# Antibody Fv variants against a cyanobacterial response regulator

A binder for this site has to cover a largely helical surface on which lysines and arginines stand among small hydroxyl side chains, a tyrosine and a glutamate. Burying such polar groups costs them their water, so the binder must offer charge pairing, hydrogen bonds or close packing in return. The target is a DNA-binding response regulator from Cyanophyceae, or possibly one domain of it. All structures described here are computed, as is every verdict on whether a mutation strengthens binding, weakens it or leaves it alone; nothing is measured.

Target sequence: MKSNKTQQEFYCRDLRSNQYPFHLSHREQEVLKLLVEGHSNSEMATLLHLSVSTIKTYIRSLMNKFAVEHRIQIAVFAVRHQMVE

Starting Fv: VH: EVQLQESGPSLVKPSQTLSLTCSVTGDSVTSNEWSWIRKFPGNKLEYMGYIDDDGDTLYHPSLKSRISITRDTSKNQYYLQLNSVTTEDTATYYCARGILEYWGQGTSVTVSS VL: DIVLTQSPATLSVTPGDSVSLSCRASQSVEDFLHWYQQKSHESPRLLIKYASTRESGIPSRFSGSGSGTDFTLSINSVETEDFGMYFCQQNLGDAWTFGGGTKLEIK

The two are predicted to dock like this:
């Protein structure tokens, strides 16, 4: 028994990601999934019933939260940290 | 470090076009959203619009008929043009990047005869 | 347009007081709500991004909370350098908008 140390500051929405100081909204999770599947901004906008501008907003948020500068790095980050299938 | 600097006239006559330049160093104007914001007398901020990495623009609806935001990637600058100005356009104008985490120093513009 | 309503318009406090500033959106902006400080003769400065994430270099006495339509900026133990204007801003909609601001002033 050992209920400690890797407590609150290491637990986040991603159970395998105790080191991430961020939370993804439901919409951000949906965009992340579609982005990793290789969908374009226009396709994501259609699938989620959002404007392309709004999709770009979610992608910028993901880049900020993952601390990356390019769209492709969002997908690499998510796959490497097993945040998506 | 990313730095932004506004430049342009400080006095513009009514009905003319206000033209401002934002000079960017430390980043490319093709890498993010690049915004114009203004602050009116009385401490009210208005978001005017942006040009993004794809060159697409988004403008505040109240300004859509008068505003143009463009860029020159070879000079790493982006621009504001506001047509048909009135004294109500008197403000301090700022350029900013992204979710507005970097701001220029601002430039004061007076619209007066 | 998504309207952001900040209250109170003016908040008079003594250094050392803890305060809360409110920002309410006319429709959900999820967590796409950001807080800025603007002191006299300075450019605005980002304090809190995405409702609750403190920007690098911002003192820990600043914190943000809320989601959807109701947001709060908290300043724990106000310092003399904190007096000035505070603005919220949303960037989820097709037109990005600012709140009307709260002036934090010395009592």
């Amino acid at each position: 028994m050992k209920s400690n140390k890797t407590q609150q500051e290491f637990y986040c929405r991603d159970l395998r990601s105790n080191q991430y100081p961020f939370h993804l909204s439901h919409r951000e999770q949906e965009v992340l999934k579609l982005l990793v599947e290789g969908h374009s901004n226009s396709e994501m906008a259609t699938l989620l019933h959002l404007s392309v501008s709004t999709i770009k907003t979610y992608i910028r948020s993901l880049m900020n939260k993952f601390a990356v500068e390019h769209r492709i790095q969002i997908a690499v980050f998510a796959v490497r940290h097993q945040m998506v299938e | 470090e990313v730095q932004l600097q506004e430049s342009g006239p400080s006095l513009v006559k009514p009905s003319q076009t206000l033209s401002l330049t934002c000079s960017v160093t430390g980043d490319s104007v093709t890498s993010n959203e690049w915004s114009w914001i203004r602050k009116f007398p009385g401490n009210k901020l208005e978001y005017m619009g942006y040009i993004d990495d794809d060159g697409d623009t988004l403008y505040h609806p109240s300004l859509k008929s008068r505003i143009s935001i463009t860029r020159d990637t070879s000079k790493n600058q982006y621009y504001l043009q506001l047509n048909s100005v009135t004294t109500e356009d008197t403000a301090t104008y700022y350029c900013a990047r992204g979710i507005l985490e970097y701001w220029g120093q601002g430039t004061s513009v007076t619209v007066s005869s | 347009d998504i309207v952001l309503t900040q209250s109170p318009a003016t908040l008079s406090v003594t250094p050392g007081d803890s305060v809360s500033l409110s920002c309410r959106a006319s429709q959900s902006v999820e967590d796409f709500l950001h807080w800025y400080q603007q002191k006299s003769h300075e450019s605005p400065r980002l304090l809190i991004k995405y409702a609750s994430t403190r920007e690098s270099g911002i003192p820990s006495r600043f914190s943000g909370s809320g989601s959807g339509t109701d947001f709060t900026l908290s300043i724990n133990s106000v310092e003399t350098e904190d007096f000035g204007m505070y603005f919220c801003q949303q960037n989820l909609g097709d037109a990005w908008t600012f709140g009307g601001g709260t002036k934090l002033e010395i009592k």

Binder residues are marked HC (heavy chain) or LC (light chain), and residues without a prefix belong to the target. Numbering runs sequentially along each chain and follows no antibody scheme. Each variant is made from the incumbent, the best design so far, and compared with it.

## Variant 1: LC N91D

LC Asn91, in CDR-L3, only grazes Thr57 in the starting design. Mutation to aspartate keeps its shape and adds a negative charge.

The variant is a far poorer predicted binder and is dropped. It yields no reliable pose, so its contacts cannot be described. One possibility is that this position is too enclosed for a carboxylate, which costs more to strip of water than an amide.

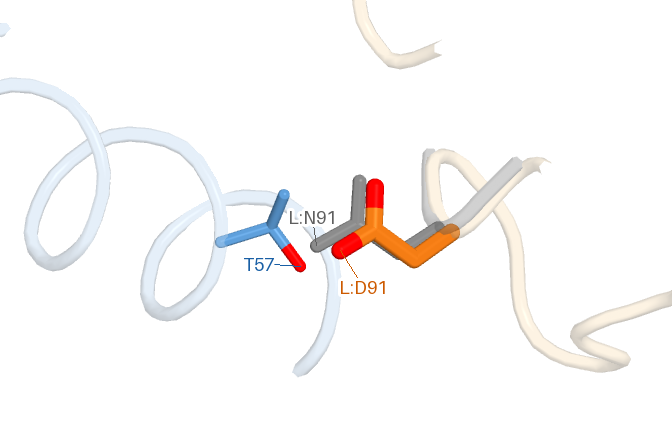
LC N91D beside Thr57, with the variant laid onto the earlier pose; in the close-ups the old side chain is gray, the new one orange and target residues blue. Each close-up shows one of several predicted models, with close polar atoms joined by dashes; the text goes by what most predictions agree on, which may be fewer bonds.

## Variant 2: HC D54F

HC Asp54, in CDR-H2, forms a salt bridge with Lys56, as do its neighbours HC Asp52 and HC Asp56. The mutation substitutes an uncharged aromatic ring.

The result is a poorer predicted binder, and the aspartate stays. HC Phe54 lies against Arg71, and HC Ile99 now meets Arg60, while LC Glu30 loses its packing against Tyr58. The new nonpolar contacts apparently do not repay the loss of a charge partner for Lys56.

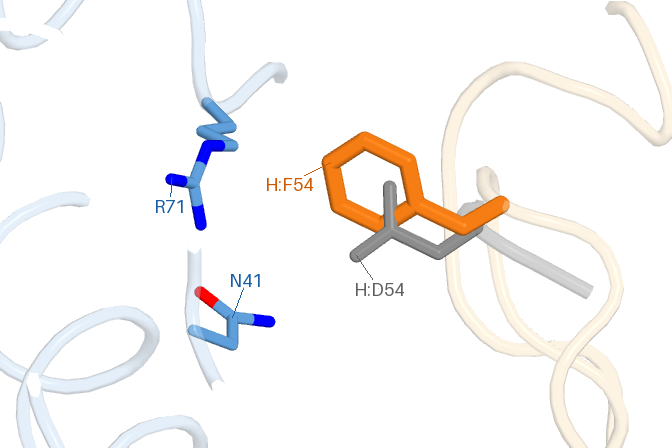
HC D54F with Asn41 and Arg71, the old binder laid onto the new pose.

## Variant 3: HC D52R

HC Asp52 belongs to the same acidic cluster in CDR-H2 and pairs with Lys56. Arginine reverses the charge and lengthens the side chain.

This variant is a much poorer predicted binder, with no dependable placement on the target, and is not kept. A bulky cation beside Lys56 would plausibly turn attraction into repulsion and crowd the remaining aspartates.

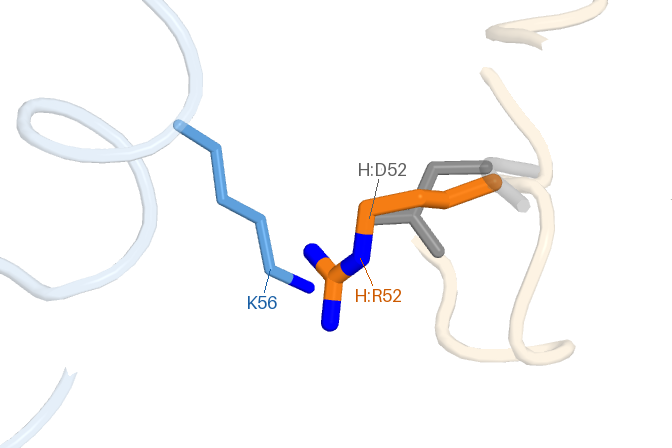
HC D52R and Lys56, with the variant laid onto the earlier pose.

## Variant 4: HC Y50S

HC Tyr50, in CDR-H2, makes only marginal contact with Ser53. Serine retains a hydroxyl but removes the ring.

The mutation gives a poorer predicted binder, so the incumbent stands. HC Ser50 has no persistent contact with the target, and the pose moves. HC Ser31 now rests on His70, HC Asn32 hydrogen-bonds to the backbone of Glu69, and HC Arg97 forms a salt bridge with Glu69. Meanwhile, HC Asp54 and HC Asp56 release Lys56, and LC Glu30 loses its hydrogen bond to Tyr58. The tyrosine may therefore act as a structural support that keeps the acidic loop in register.

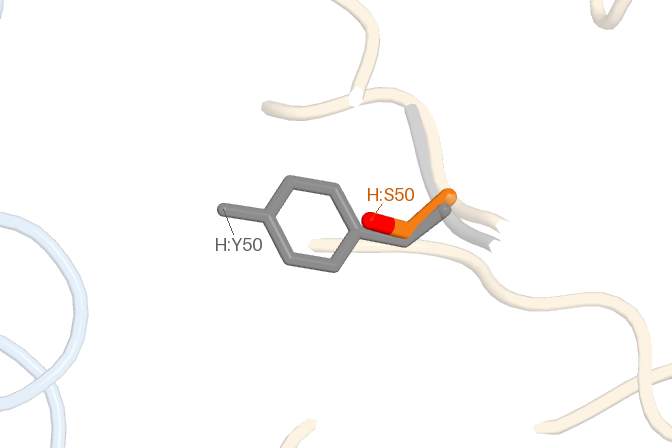
HC Y50S, with the old binder laid onto the new pose and no target residue near enough to be drawn.

## Variant 5: LC F32N

LC Phe32, in CDR-L1, lies against the helical patch formed by Thr57, Tyr58 and Ser61. Asparagine is smaller and polar.

Relative to the incumbent, this is a poorer predicted binder, and it is set aside. LC Asn32 only brushes Thr57, although HC Ile99 gains contact with Arg60. In this background, the amide seems to offer too little in exchange for the ring's packing.

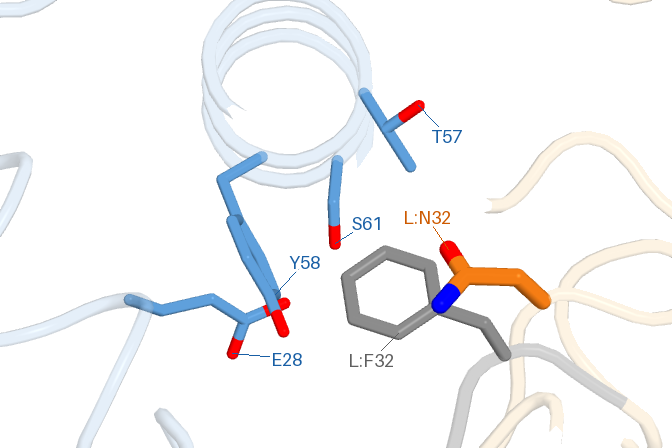
LC F32N with Glu28, Thr57, Tyr58 and Ser61.

## Variant 6: HC D56H

HC Asp56 is another CDR-H2 salt-bridge partner of Lys56. Histidine puts a larger, mostly neutral ring in its place.

A far poorer predicted binder results, and the mutation is discarded. No trustworthy pose emerges. The loss of negative charge near Lys56 is a likely cause, though the added bulk may contribute.

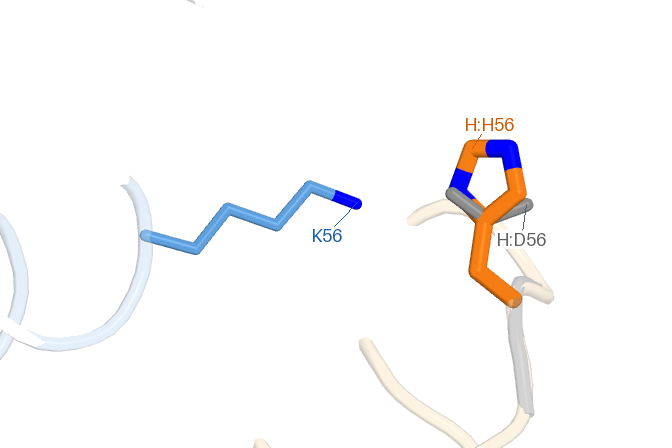
HC D56H and Lys56, with the variant laid onto the earlier pose.

## Variant 7: HC D54N

This mutation returns to HC Asp54 and its salt bridge with Lys56. Asparagine removes the charge while preserving size and hydrogen-bonding ability.

The variant is a poorer predicted binder and is not retained. HC Asn54 keeps no stable contact with the target. Since both a similarly shaped amide and a large ring fall short here, the charge itself is probably what matters.

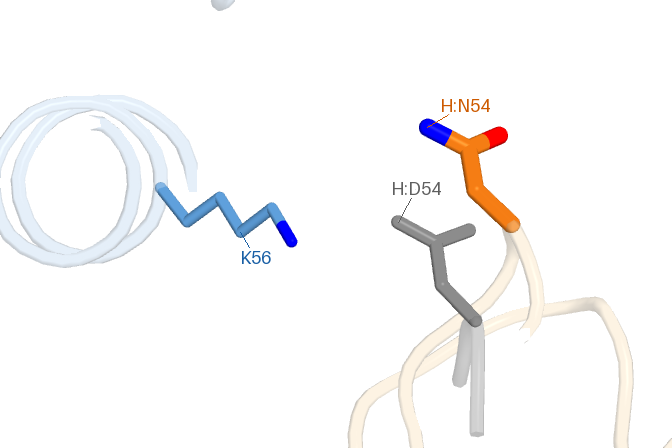
HC D54N next to Lys56.

## Variant 8: LC D31N

LC Asp31, in CDR-L1, forms a salt bridge with Lys65 but also sits near the like-charged Glu28. Asparagine neutralizes the position.

The variant is about as good a predicted binder as the incumbent, which remains in place. LC Asn31 makes only faint contact with Glu28 and Lys65. An attraction and a repulsion disappear together, and their effects may roughly cancel.

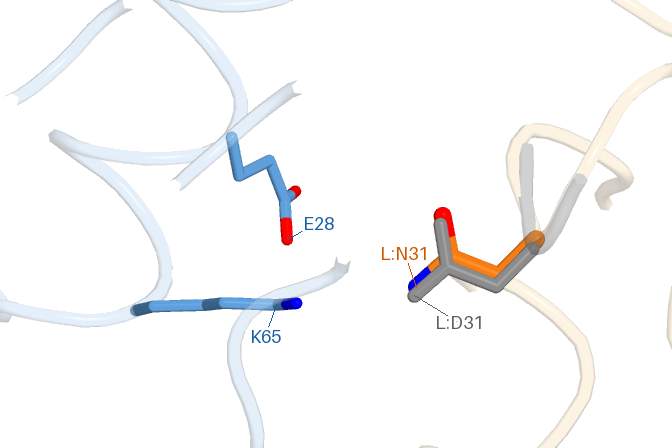
LC D31N with Glu28 and Lys65.

## Variant 9: LC D94S

LC Asp94, in CDR-L3, hydrogen-bonds to Ser51. Serine is also capable of hydrogen bonding, but is shorter and uncharged.

The change makes a much poorer predicted binder, and LC Asp94 is kept. The complex has no well-defined pose. Serine may be unable to reach Ser51, or the aspartate may help shape its loop; the contacts do not settle this.

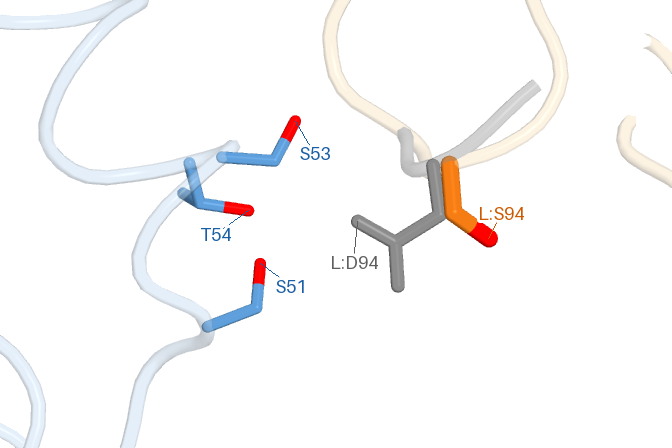
LC D94S with Ser51, Ser53 and Thr54, the variant laid onto the earlier pose.

## Variant 10: HC E33F

HC Glu33, in CDR-H1, forms a salt bridge with Arg60. Phenylalanine exchanges the carboxylate for an aromatic ring.

This variant is a better predicted binder and becomes the incumbent. HC Phe33 nestles against Lys56 and Arg60, and the backbone of HC Ser31 gains a hydrogen bond to Arg60. These basic residues, a helical turn apart, have long aliphatic stems that a ring can cover, and they may also offer cation–π attraction. Such packing, with the new hydrogen bond, appears to outweigh the lost salt bridge.

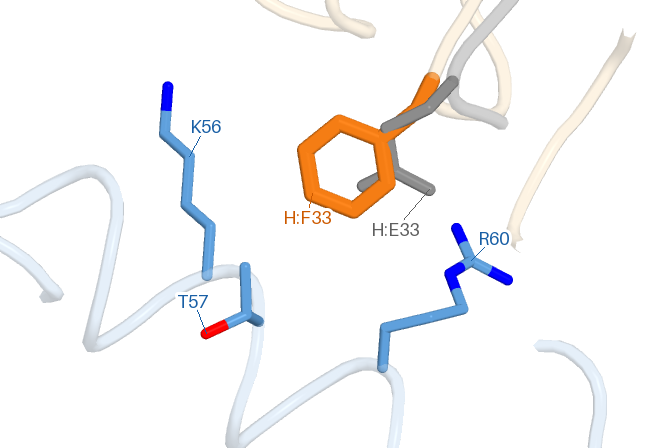
HC E33F with Lys56, Thr57 and Arg60.

## Variant 11: LC N91D

LC Asn91, in slight contact with Thr57, is again mutated to aspartate, now in the presence of HC E33F.

The variant is a far poorer predicted binder and is not carried forward. LC Asp91 forms a salt bridge with Arg60 in a shifted pose, and LC Trp96 also settles against that arginine. The HC Ser31 backbone bond to Arg60 is lost, as is the packing of LC Glu30 on Tyr58. Both backgrounds suggest that a carboxylate here is hard to accommodate in the existing arrangement, even when it finds a charge partner.

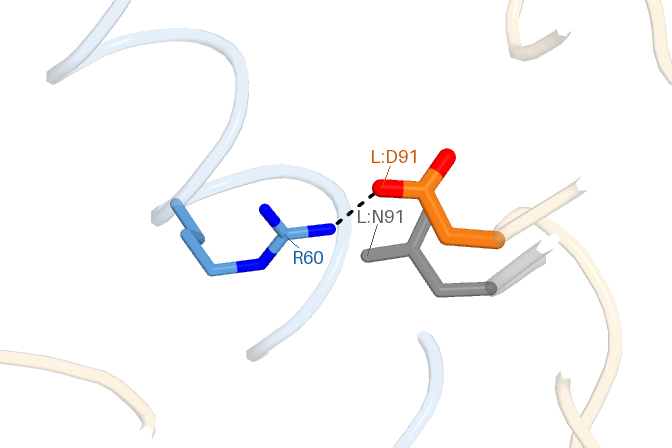
LC N91D and Arg60.

## Variant 12: LC W96R

LC Trp96, in CDR-L3, rests against Thr57. Arginine replaces the indole with a flexible, charged hydrogen-bond donor.

As a predicted binder, the variant is comparable to the incumbent, so the mutation is not adopted. LC Arg96 hydrogen-bonds to Thr57, which seems a roughly even trade for the tryptophan's packing.

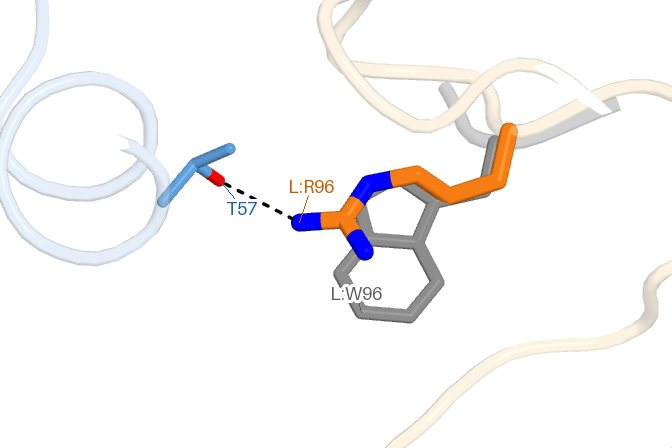
LC W96R beside Thr57.

## Variant 13: LC F32N

LC Phe32 still covers Thr57, Tyr58 and Ser61. The mutation to asparagine is repeated, this time alongside HC E33F.

Here the variant is a better predicted binder, and it takes over as the incumbent. LC Asn32 makes only light contact with Glu28, Tyr58 and Ser61, which does not explain the gain. The sole sequence difference from variant 5 is HC E33F, so the value of this mutation depends on the other chain. Perhaps the HC ring anchors the helix well enough that a smaller LC residue allows an easier fit.

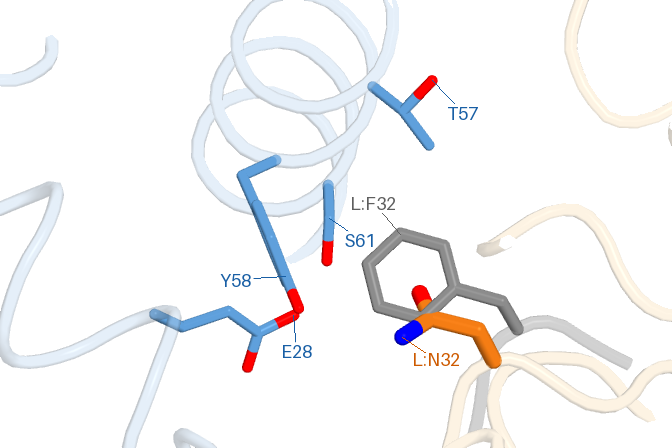
LC F32N with Glu28, Thr57, Tyr58 and Ser61.

## Variant 14: LC W96R

In the incumbent carrying HC E33F and LC F32N, LC Trp96 has only glancing contact with Thr57. Arginine is introduced again.

The outcome is a better predicted binder, which becomes the new incumbent. LC Arg96 hydrogen-bonds to Thr57, while HC Phe33 loses its packing on that threonine and LC Asp94 gives up hydrogen bonds to Ser51 and Thr54. Only LC F32N separates this variant from variant 12. With the tryptophan now contributing little packing, the same hydrogen bond probably comes at a lower cost.

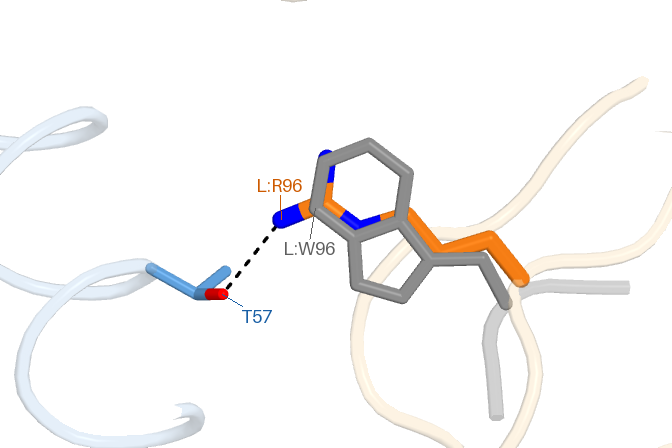
LC W96R beside Thr57.

## Variant 15: HC F33L

HC Phe33 lies against Lys56 and Arg60. Leucine remains hydrophobic but is smaller and not aromatic.

The variant is a poorer predicted binder, and phenylalanine is retained. HC Leu33 packs against Arg60 alone. HC Asp53 gains a salt bridge with Arg60, but the hydrogen bonds from the HC Ser31 backbone to Arg60 and from LC Tyr50 to Asn64 are lost. Since phenylalanine outperforms both glutamate and leucine, a broad aromatic face spanning Lys56 and Arg60 is its likely advantage.

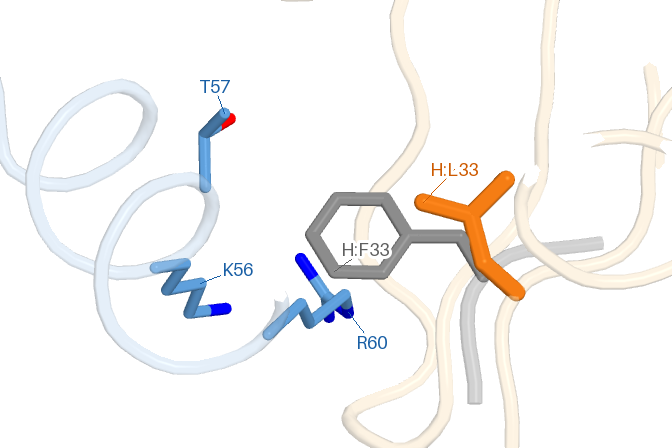
HC F33L with Lys56, Thr57 and Arg60.

## The resulting design

The best design overall is variant 14, which combines HC E33F with LC F32N/W96R. It is a far better predicted binder than the starting Fv, and its interface is modelled with confidence.

Final Fv: VH: EVQLQESGPSLVKPSQTLSLTCSVTGDSVTSNFWSWIRKFPGNKLEYMGYIDDDGDTLYHPSLKSRISITRDTSKNQYYLQLNSVTTEDTATYYCARGILEYWGQGTSVTVSS VL: DIVLTQSPATLSVTPGDSVSLSCRASQSVEDNLHWYQQKSHESPRLLIKYASTRESGIPSRFSGSGSGTDFTLSINSVETEDFGMYFCQQNLGDARTFGGGTKLEIK

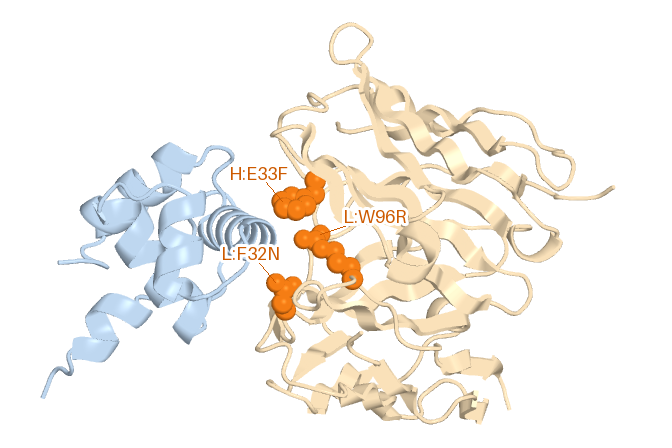
The whole final complex, with the target pale blue, the binder pale orange and the side chains that differ from the start as orange spheres.

## What the target asks of a binder

The predictions favor distinct treatment of Lys56 and Arg60. Lys56 is best met by aspartates at HC 52, 54 and 56, where every tested replacement gives a poorer predicted binder. Arg60 is better served by an aromatic ring at HC 33, which also covers Lys56, together with hydrogen bonds from HC Asn32 and the HC Ser31 backbone.

On the LC side, the predictions favor polar partners for the helix's hydroxyl groups: in the final model, LC Asn32 hydrogen-bonds to Ser61 and LC Arg96 to Thr57. These choices are conditional, since the asparagine helps only once HC Phe33 is present, and the arginine only once the asparagine has joined it. Around them, LC Glu30 hydrogen-bonds to Ser25 and Tyr58, LC Leu92 lies against Tyr58, and LC Tyr50 covers Ser61, Asn64 and Lys65, although none of these LC positions is tested by mutation. LC 31, between Glu28 and Lys65, accepts aspartate or asparagine about equally in the starting background.

The predictions argue against removing or reversing the charges around Lys56, placing aspartate at LC 91, and reducing HC Phe33 to leucine. They also disfavor shortening HC Tyr50 or LC Asp94 to serine, at least in the starting design. Throughout, they favor mutations that preserve the hold on Lys56 and Arg60 over those that gain a new salt bridge in a displaced pose.